Our target was an actinomycete protein containing an Activator of Hsp90 ATPase homologue 1/2-like C-terminal domain.

Here is the target sequence used: MTKLTGRLDDDRRTLVLTRQFDVPAEQLWTDFTDPDRLERWFGAWTGDPASGQVMLTMNAEAESVPAVPCRILHCDRPRRLSVTVTDSFGTWQLAIGFDEDEGSTRLTLRHEEVDLQTVPEVGPGWEWYLDRLTAAVAGEAPPTLEDFVDTYAPMGQDYAVMISGS

And here is the starting design, a 75-residue minibinder: REQKEVVKEAKEKLDARAVNFSEDNMRQIDELFEKMKKAKSVKEIIEIAFEFLKRGLGNVAIFASLQRNIMPNLN

Computed backbone of the complex, before any changes:
Amino acid sequence: MTKLTGRLDDDRRTLVLTRQFDVPAEQLWTDFTDPDRLERWFGAWTGDPASGQVMLTMNAEAESVPAVPCRILHCDRPRRLSVTVTDSFGTWQLAIGFDEDEGSTRLTLRHEEVDLQTVPEVGPGWEWYLDRLTAAVAGEAPPTLEDFVDTYAPMGQDYAVMISGS
Amino acid sequence: REQKEVVKEAKEKLDARAVNFSEDNMRQIDELFEKMKKAKSVKEIIEIAFEFLKRGLGNVAIFASLQRNIMPNLN
């Protein structure tokens, strides 16, 4: 049973994934912004956030990857974080919302200005990363890259159906 | 659809998105896509995709792309 947490926004320009966590927003904020915490599920970063940019290494995907710039566009702790990440293929525009209600938090990840044709490729990537976050919050082993190939990459078909409106 | 045709389409998609590839990176990308055209199994294509990641020439989205665009029933 395939369960997508992603959808297109009404303008068909933003991929939106939502997840629910039984923790306060401040904890998820720390999972996104503390370098030791982020590395557990997404990647390492170095530099000084006060400069407006940090260097991100997406080392969950491979042992040795180049560092890429991550510009901080908006930082409203613990509710809203907006960044861009720029690699050889372009710039990801990301907006993350943390909406707490009674000690539980709804996480909304928005990948803005997404190329619609890439959603079946990008969506599975975010499903995998958000499951890695879920595992980190629970203190469990995260899904591996081998799990990505076996379990998440096939979700690309479900995303293709979703964007076709069928 | 011919495997060579499907692989060519995937490469065109990557080329259209590439912004700052060095000459050496472009050569490596060409080599890996040529190997994909000749691959005899899904396993070989997946191994080539891992090589993309190891060289910093792609991200996990490439696996979903290969699953959808290279395998014959993803039309």

The site combined target loops carrying E61, S88 and F89 with a helical surface that included E121, W128, L145, F148 and V149. Every structure and binding effect here was a computational prediction, not a measurement. Each round made replacements in the best design so far, the incumbent.

We began with F21L, V60L and S65L. Binder F21 had rested on target S88 and F89, V60 on E61, W128 and F148, and S65 had hydrogen-bonded to E121. Following these replacements, the complex was predicted to be far more stable, and all three were kept. L60 retained its neighbours and a backbone hydrogen bond to target E61, while L21 lost F89 and L65 lay against E121 without a hydrogen bond. Binder N59 and Q67 gained hydrogen bonds to target D87 and V149, respectively. Better nonpolar packing may have helped, though no single leucine could be credited.

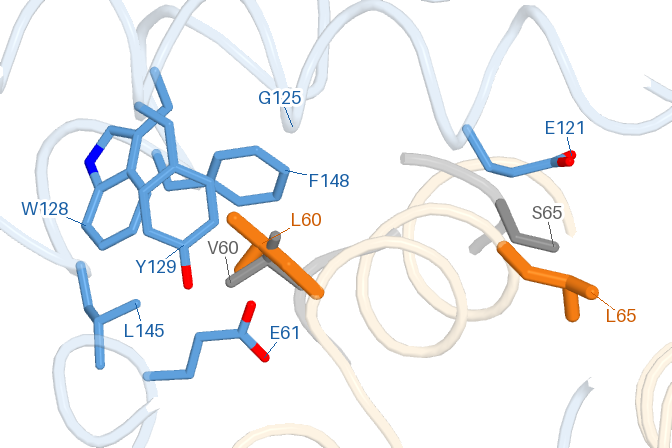
V60L and S65L near target E61, E121, W128 and F148, with old side chains gray, new ones orange and target residues blue. These views use one predicted model apiece and draw its polar contacts as dashes; the text follows the consensus of the predictions, so the two can differ.

Round two tried F63R, where the binder's fourth helix met target F148 and V149. Applied to the incumbent, it strongly disfavored predicted binding. No reliable pose emerged, probably because a charged side chain suited that hydrophobic patch poorly.

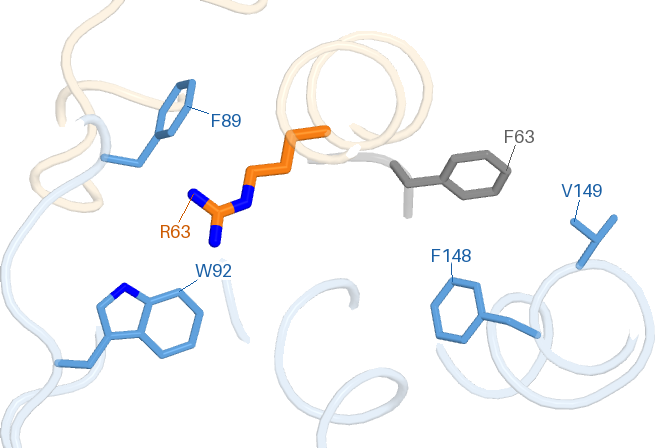
F63R laid onto the incumbent's pose, beside target F148 and V149.

Next came K54G, at a third-helix lysine that only grazed target A62 and S64. For the bound minibinder, this was computed to be an affinity-reducing change. The contacts stayed the same and offered no explanation, but glycine may have loosened the helix.

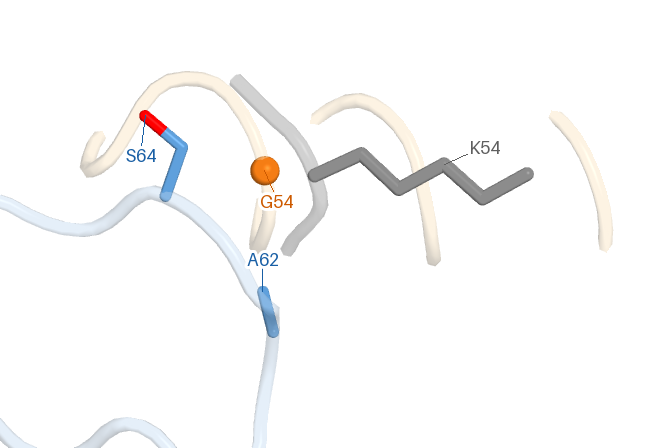
K54G beside target A62 and S64.

Round four made M36Q, at a second-helix position with no consistent target contact. Think of it as a predicted downgrade to binding. Q36 made no lasting contact either, although binder R68 gained a salt bridge to target E121. Perhaps the methionine had supported the binder's own fold.

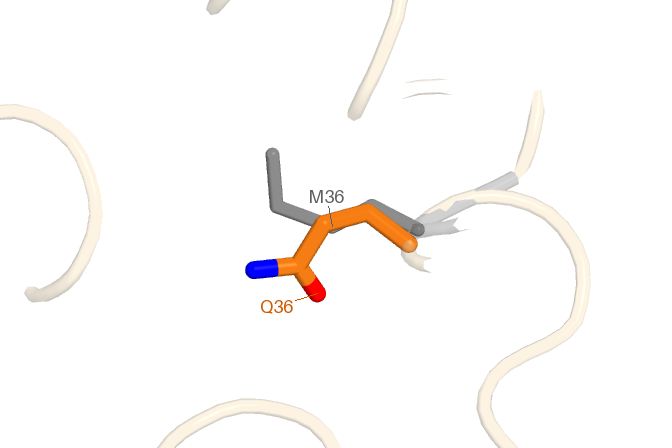
M36Q, with no target residue close enough to draw.

Round five combined L14P, L60A and F63Y. Binder L14 had touched target F89, while L60 and F63 covered E61, W128, F148 and V149. There was reason to expect much weaker binding. The variant could not be placed with confidence. Proline can break a helix, alanine removes bulk, and tyrosine adds a hydroxyl that is costly to bury, so any of them might have contributed.

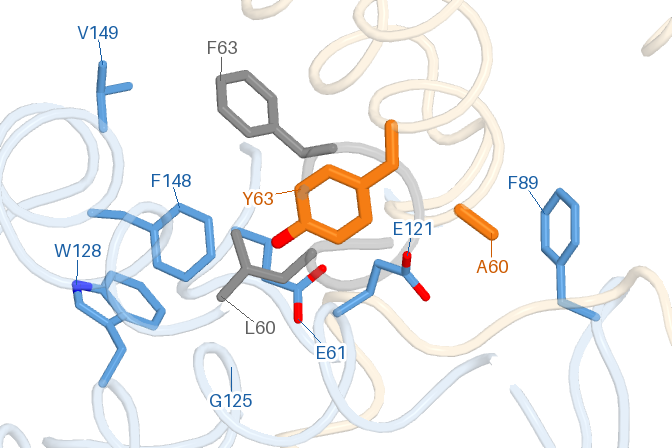
L60A and F63Y laid onto the incumbent's pose, near target W128, F148 and V149.

Then came K54Y, G56L and N69R. The old residues had only brushed the target: K54 at A62 and S64, G56 at S64 and P66, and N69 at E121. Following these replacements, the modelled complex was far less stable, and its arrangement uncertain. One possibility was that the binder's loop needed glycine's flexibility.

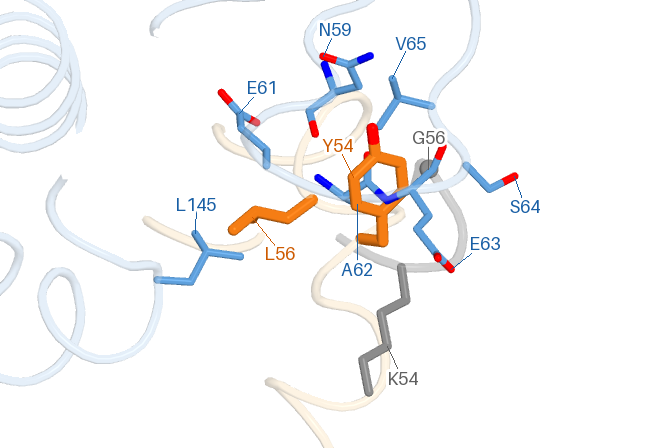
K54Y and G56L laid onto the incumbent's pose, near target A62, E63 and S64.

Round seven tried A18K, N59S and L60F. Binder A18 had leaned on target F89, N59 had hydrogen-bonded to D87, and L60 had sat against E61, W128 and F148. Applied to the incumbent, the set was predicted to disfavor binding heavily. Without a trustworthy pose, crowding by phenylalanine, a lost hydrogen bond and a misplaced charge all remained guesses.

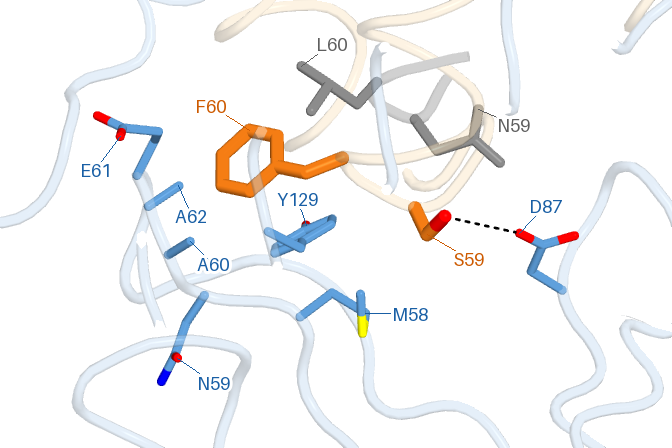
L60F and N59S near target E61, D87 and Y129.

Round eight made Q67Y. The glutamine had touched target V149 and A153 and hydrogen-bonded to the V149 backbone. For the binder in complex, this was a predicted affinity-enhancing change, and it was carried forward. Y67 gave up that bond and lay against target A153 and P154, suggesting that a broad ring suited this nonpolar surface. Binder L60 also gained target Y129 and R68 gained G156, while A64 lost F148.

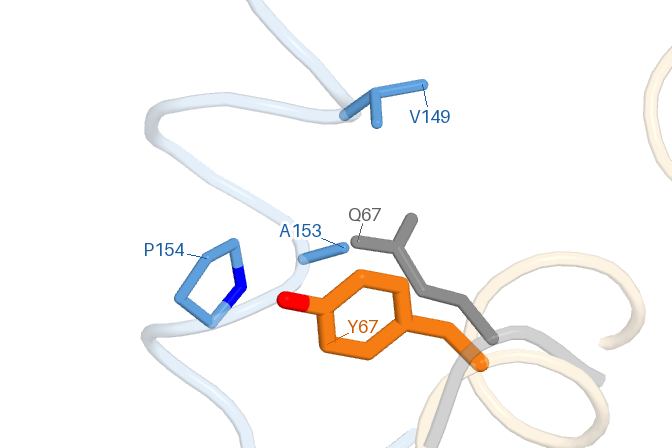
Q67Y beside target V149, A153 and P154.

Round nine brought L53M, L60V and F63V. Binder L53 had skimmed target E61, A62 and L145; L60 had nestled among E61, G125, W128, Y129 and F148; and F63 had covered F148 and V149. Think of this set as a downgrade to modelled binding. M53 settled onto target E61 and L145, but V60 lost G125 and Y129, and V63 lost V149. Hydrogen bonds from binder N20 to target S88 and from N59 to D87 also went. The valines probably filled the site less well.

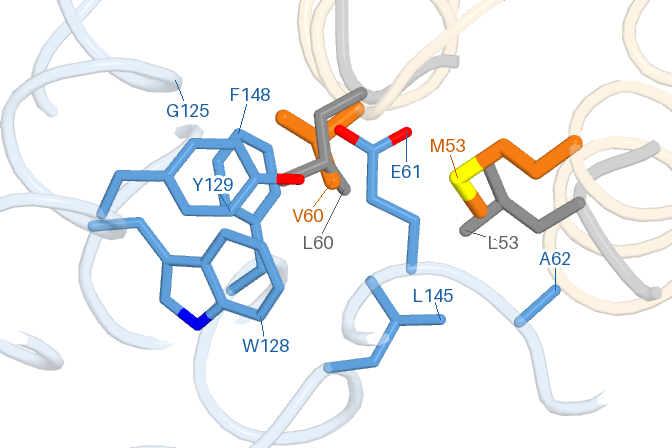
L60V and L53M near target E61, G125, Y129 and L145.

Round ten tried L60S, I62V and R68T. Binder L60 had occupied that same niche, I62 had touched target F89, and R68 had met P120 and G156, hydrogen-bonding to the latter's backbone. There was reason to expect far weaker binding. No dependable pose was found, plausibly because shortening all three side chains removed too much packing.

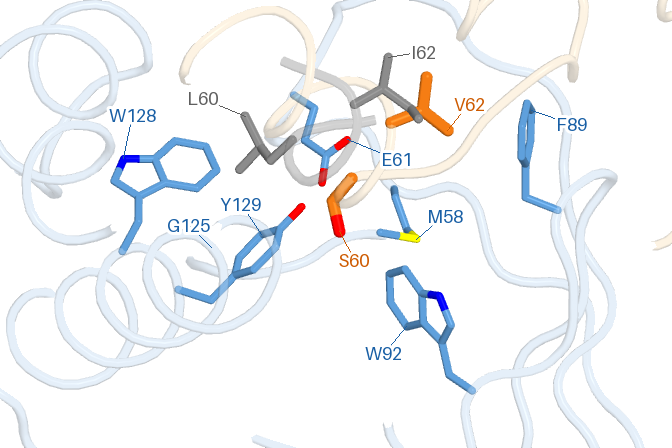
L60S and I62V near target F89, W128 and Y129.

Round eleven combined F52M, G58I and R68L. Binder F52 had lacked any regular target contact, G58 had grazed target F89, and R68 had lain against P120 and G156. Following these replacements, the complex was computed to be more stable, and the variant became the incumbent. L68 kept the packing without the hydrogen bond, M52 still lacked a partner, and I58 only brushed F89. Binder F50, L53 and F63 gained target E146, L145 and A153, respectively, while R17 lost T118 and I46 lost V149. The helices may have seated better, though the cause was not isolated.

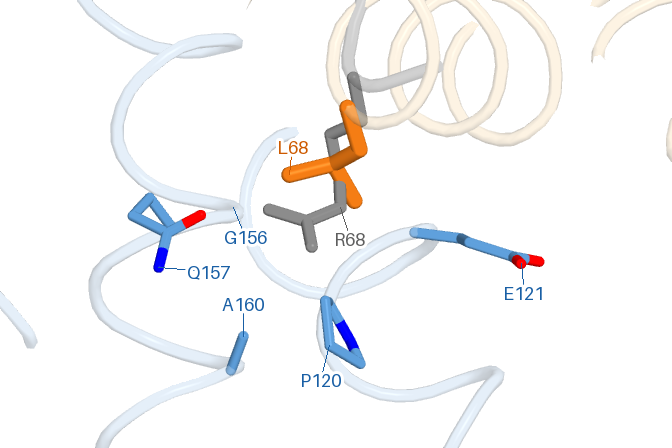
R68L near target P120, E121 and G156.

Round twelve made I58Q, at the loop position just skimming target F89. Applied to the incumbent, it sharply disfavored predicted binding and left the pose unresolved. So light a contact hardly explained that. Since glycine had been tolerated, a polar group there was a likelier problem than lost bulk.

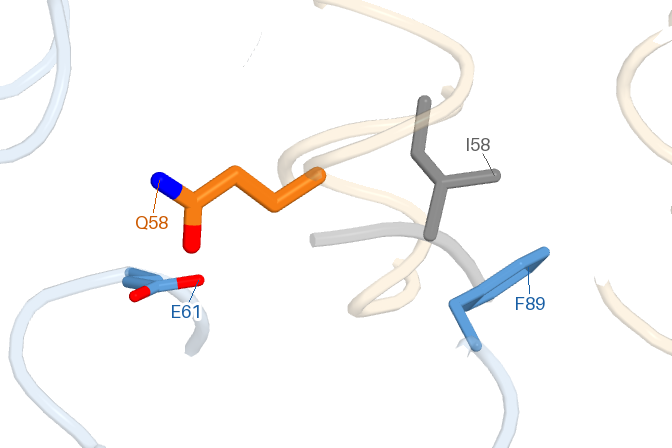
I58Q laid onto the incumbent's pose, beside target E61 and F89.

Next was K54R, where the lysine had lightly touched target E61, A62, E63 and L145. For the bound minibinder, this was computed to be roughly affinity-neutral, so the lysine stayed. R54 formed a salt bridge and a backbone hydrogen bond with target E63. Their benefit may have been offset by the cost of shedding water.

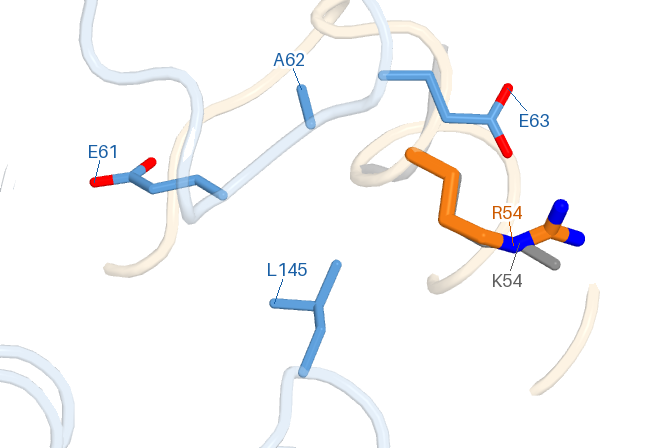
K54R beside target E61, A62, E63 and L145.

Round fourteen tried N20L, N59K and L68F. Binder N20 had hydrogen-bonded through its backbone to target S88, N59 had bonded to D87, and L68 had rested on P120 and G156. Think of these as a large predicted downgrade to binding. The pose was uncertain, leaving the cause open, but offering lysine to an acidic neighbour did not rescue the set.

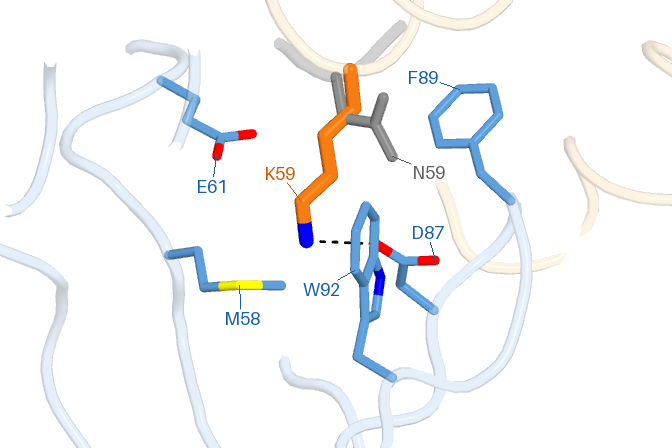
N59K near target E61, D87, F89 and W92.

Round fifteen made L14F, F50E and I58R. Binder L14 had pressed on target F89, I58 had grazed it, and F50 had covered L145, E146 and V149. There was reason to expect much weaker binding. The binder adopted a different pose, with F14 still on target F89, E50 retaining only L145, and R58 touching W92 and salt-bridging to E61. New charges at formerly nonpolar positions probably cost more than that bridge returned.

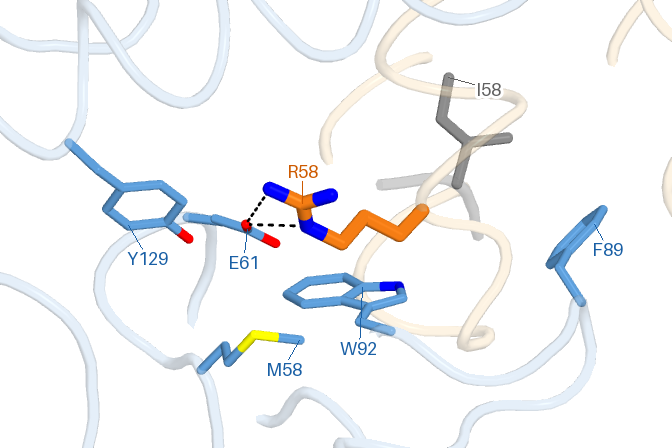
I58R near target E61, F89 and W92.

The best design was therefore the one from round eleven, carrying F21L, F52M, G58I, V60L, S65L, Q67Y and R68L. It was predicted to bind far better than the start, with a confidently modelled interface.

Here is its sequence: REQKEVVKEAKEKLDARAVNLSEDNMRQIDELFEKMKKAKSVKEIIEIAFEMLKRGLINLAIFALLYLNIMPNLN

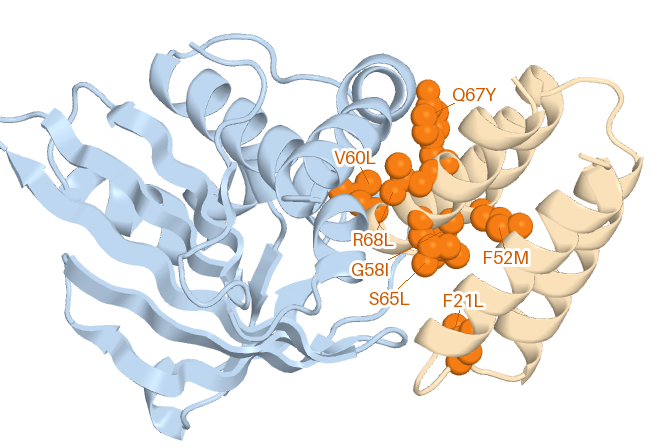
The final complex, with the target pale blue, the binder pale orange and side chains that differ from the start as orange spheres.

So what did this target want? The predictions favored a largely nonpolar face on the binder's fourth helix: leucine at 60 against target W128, Y129 and F148, phenylalanine at 63 on F148 and V149, and tyrosine at 67 on A153 and P154. Binder L65 and L68 extended that face, and F50 and L53 covered target L145. Of these positions, only 63 and 67 were tested alone. The favored designs also surrounded target F89 with nonpolar side chains, including binder L14 and I62, and kept hydrogen bonds from the V19 and N20 backbones to target S88, from N59 to D87, and from the L60 backbone to E61.

The predictions disfavored arginine at binder position 63, glutamine at 36 or 58, and glycine at 54, so even residues with little target contact mattered. Less certainly, because they came in groups, they disfavored smaller or aromatic residues at 60 and a charge at 50. Throughout, well-fitted nonpolar packing was a better guide to predicted binding than an added salt bridge.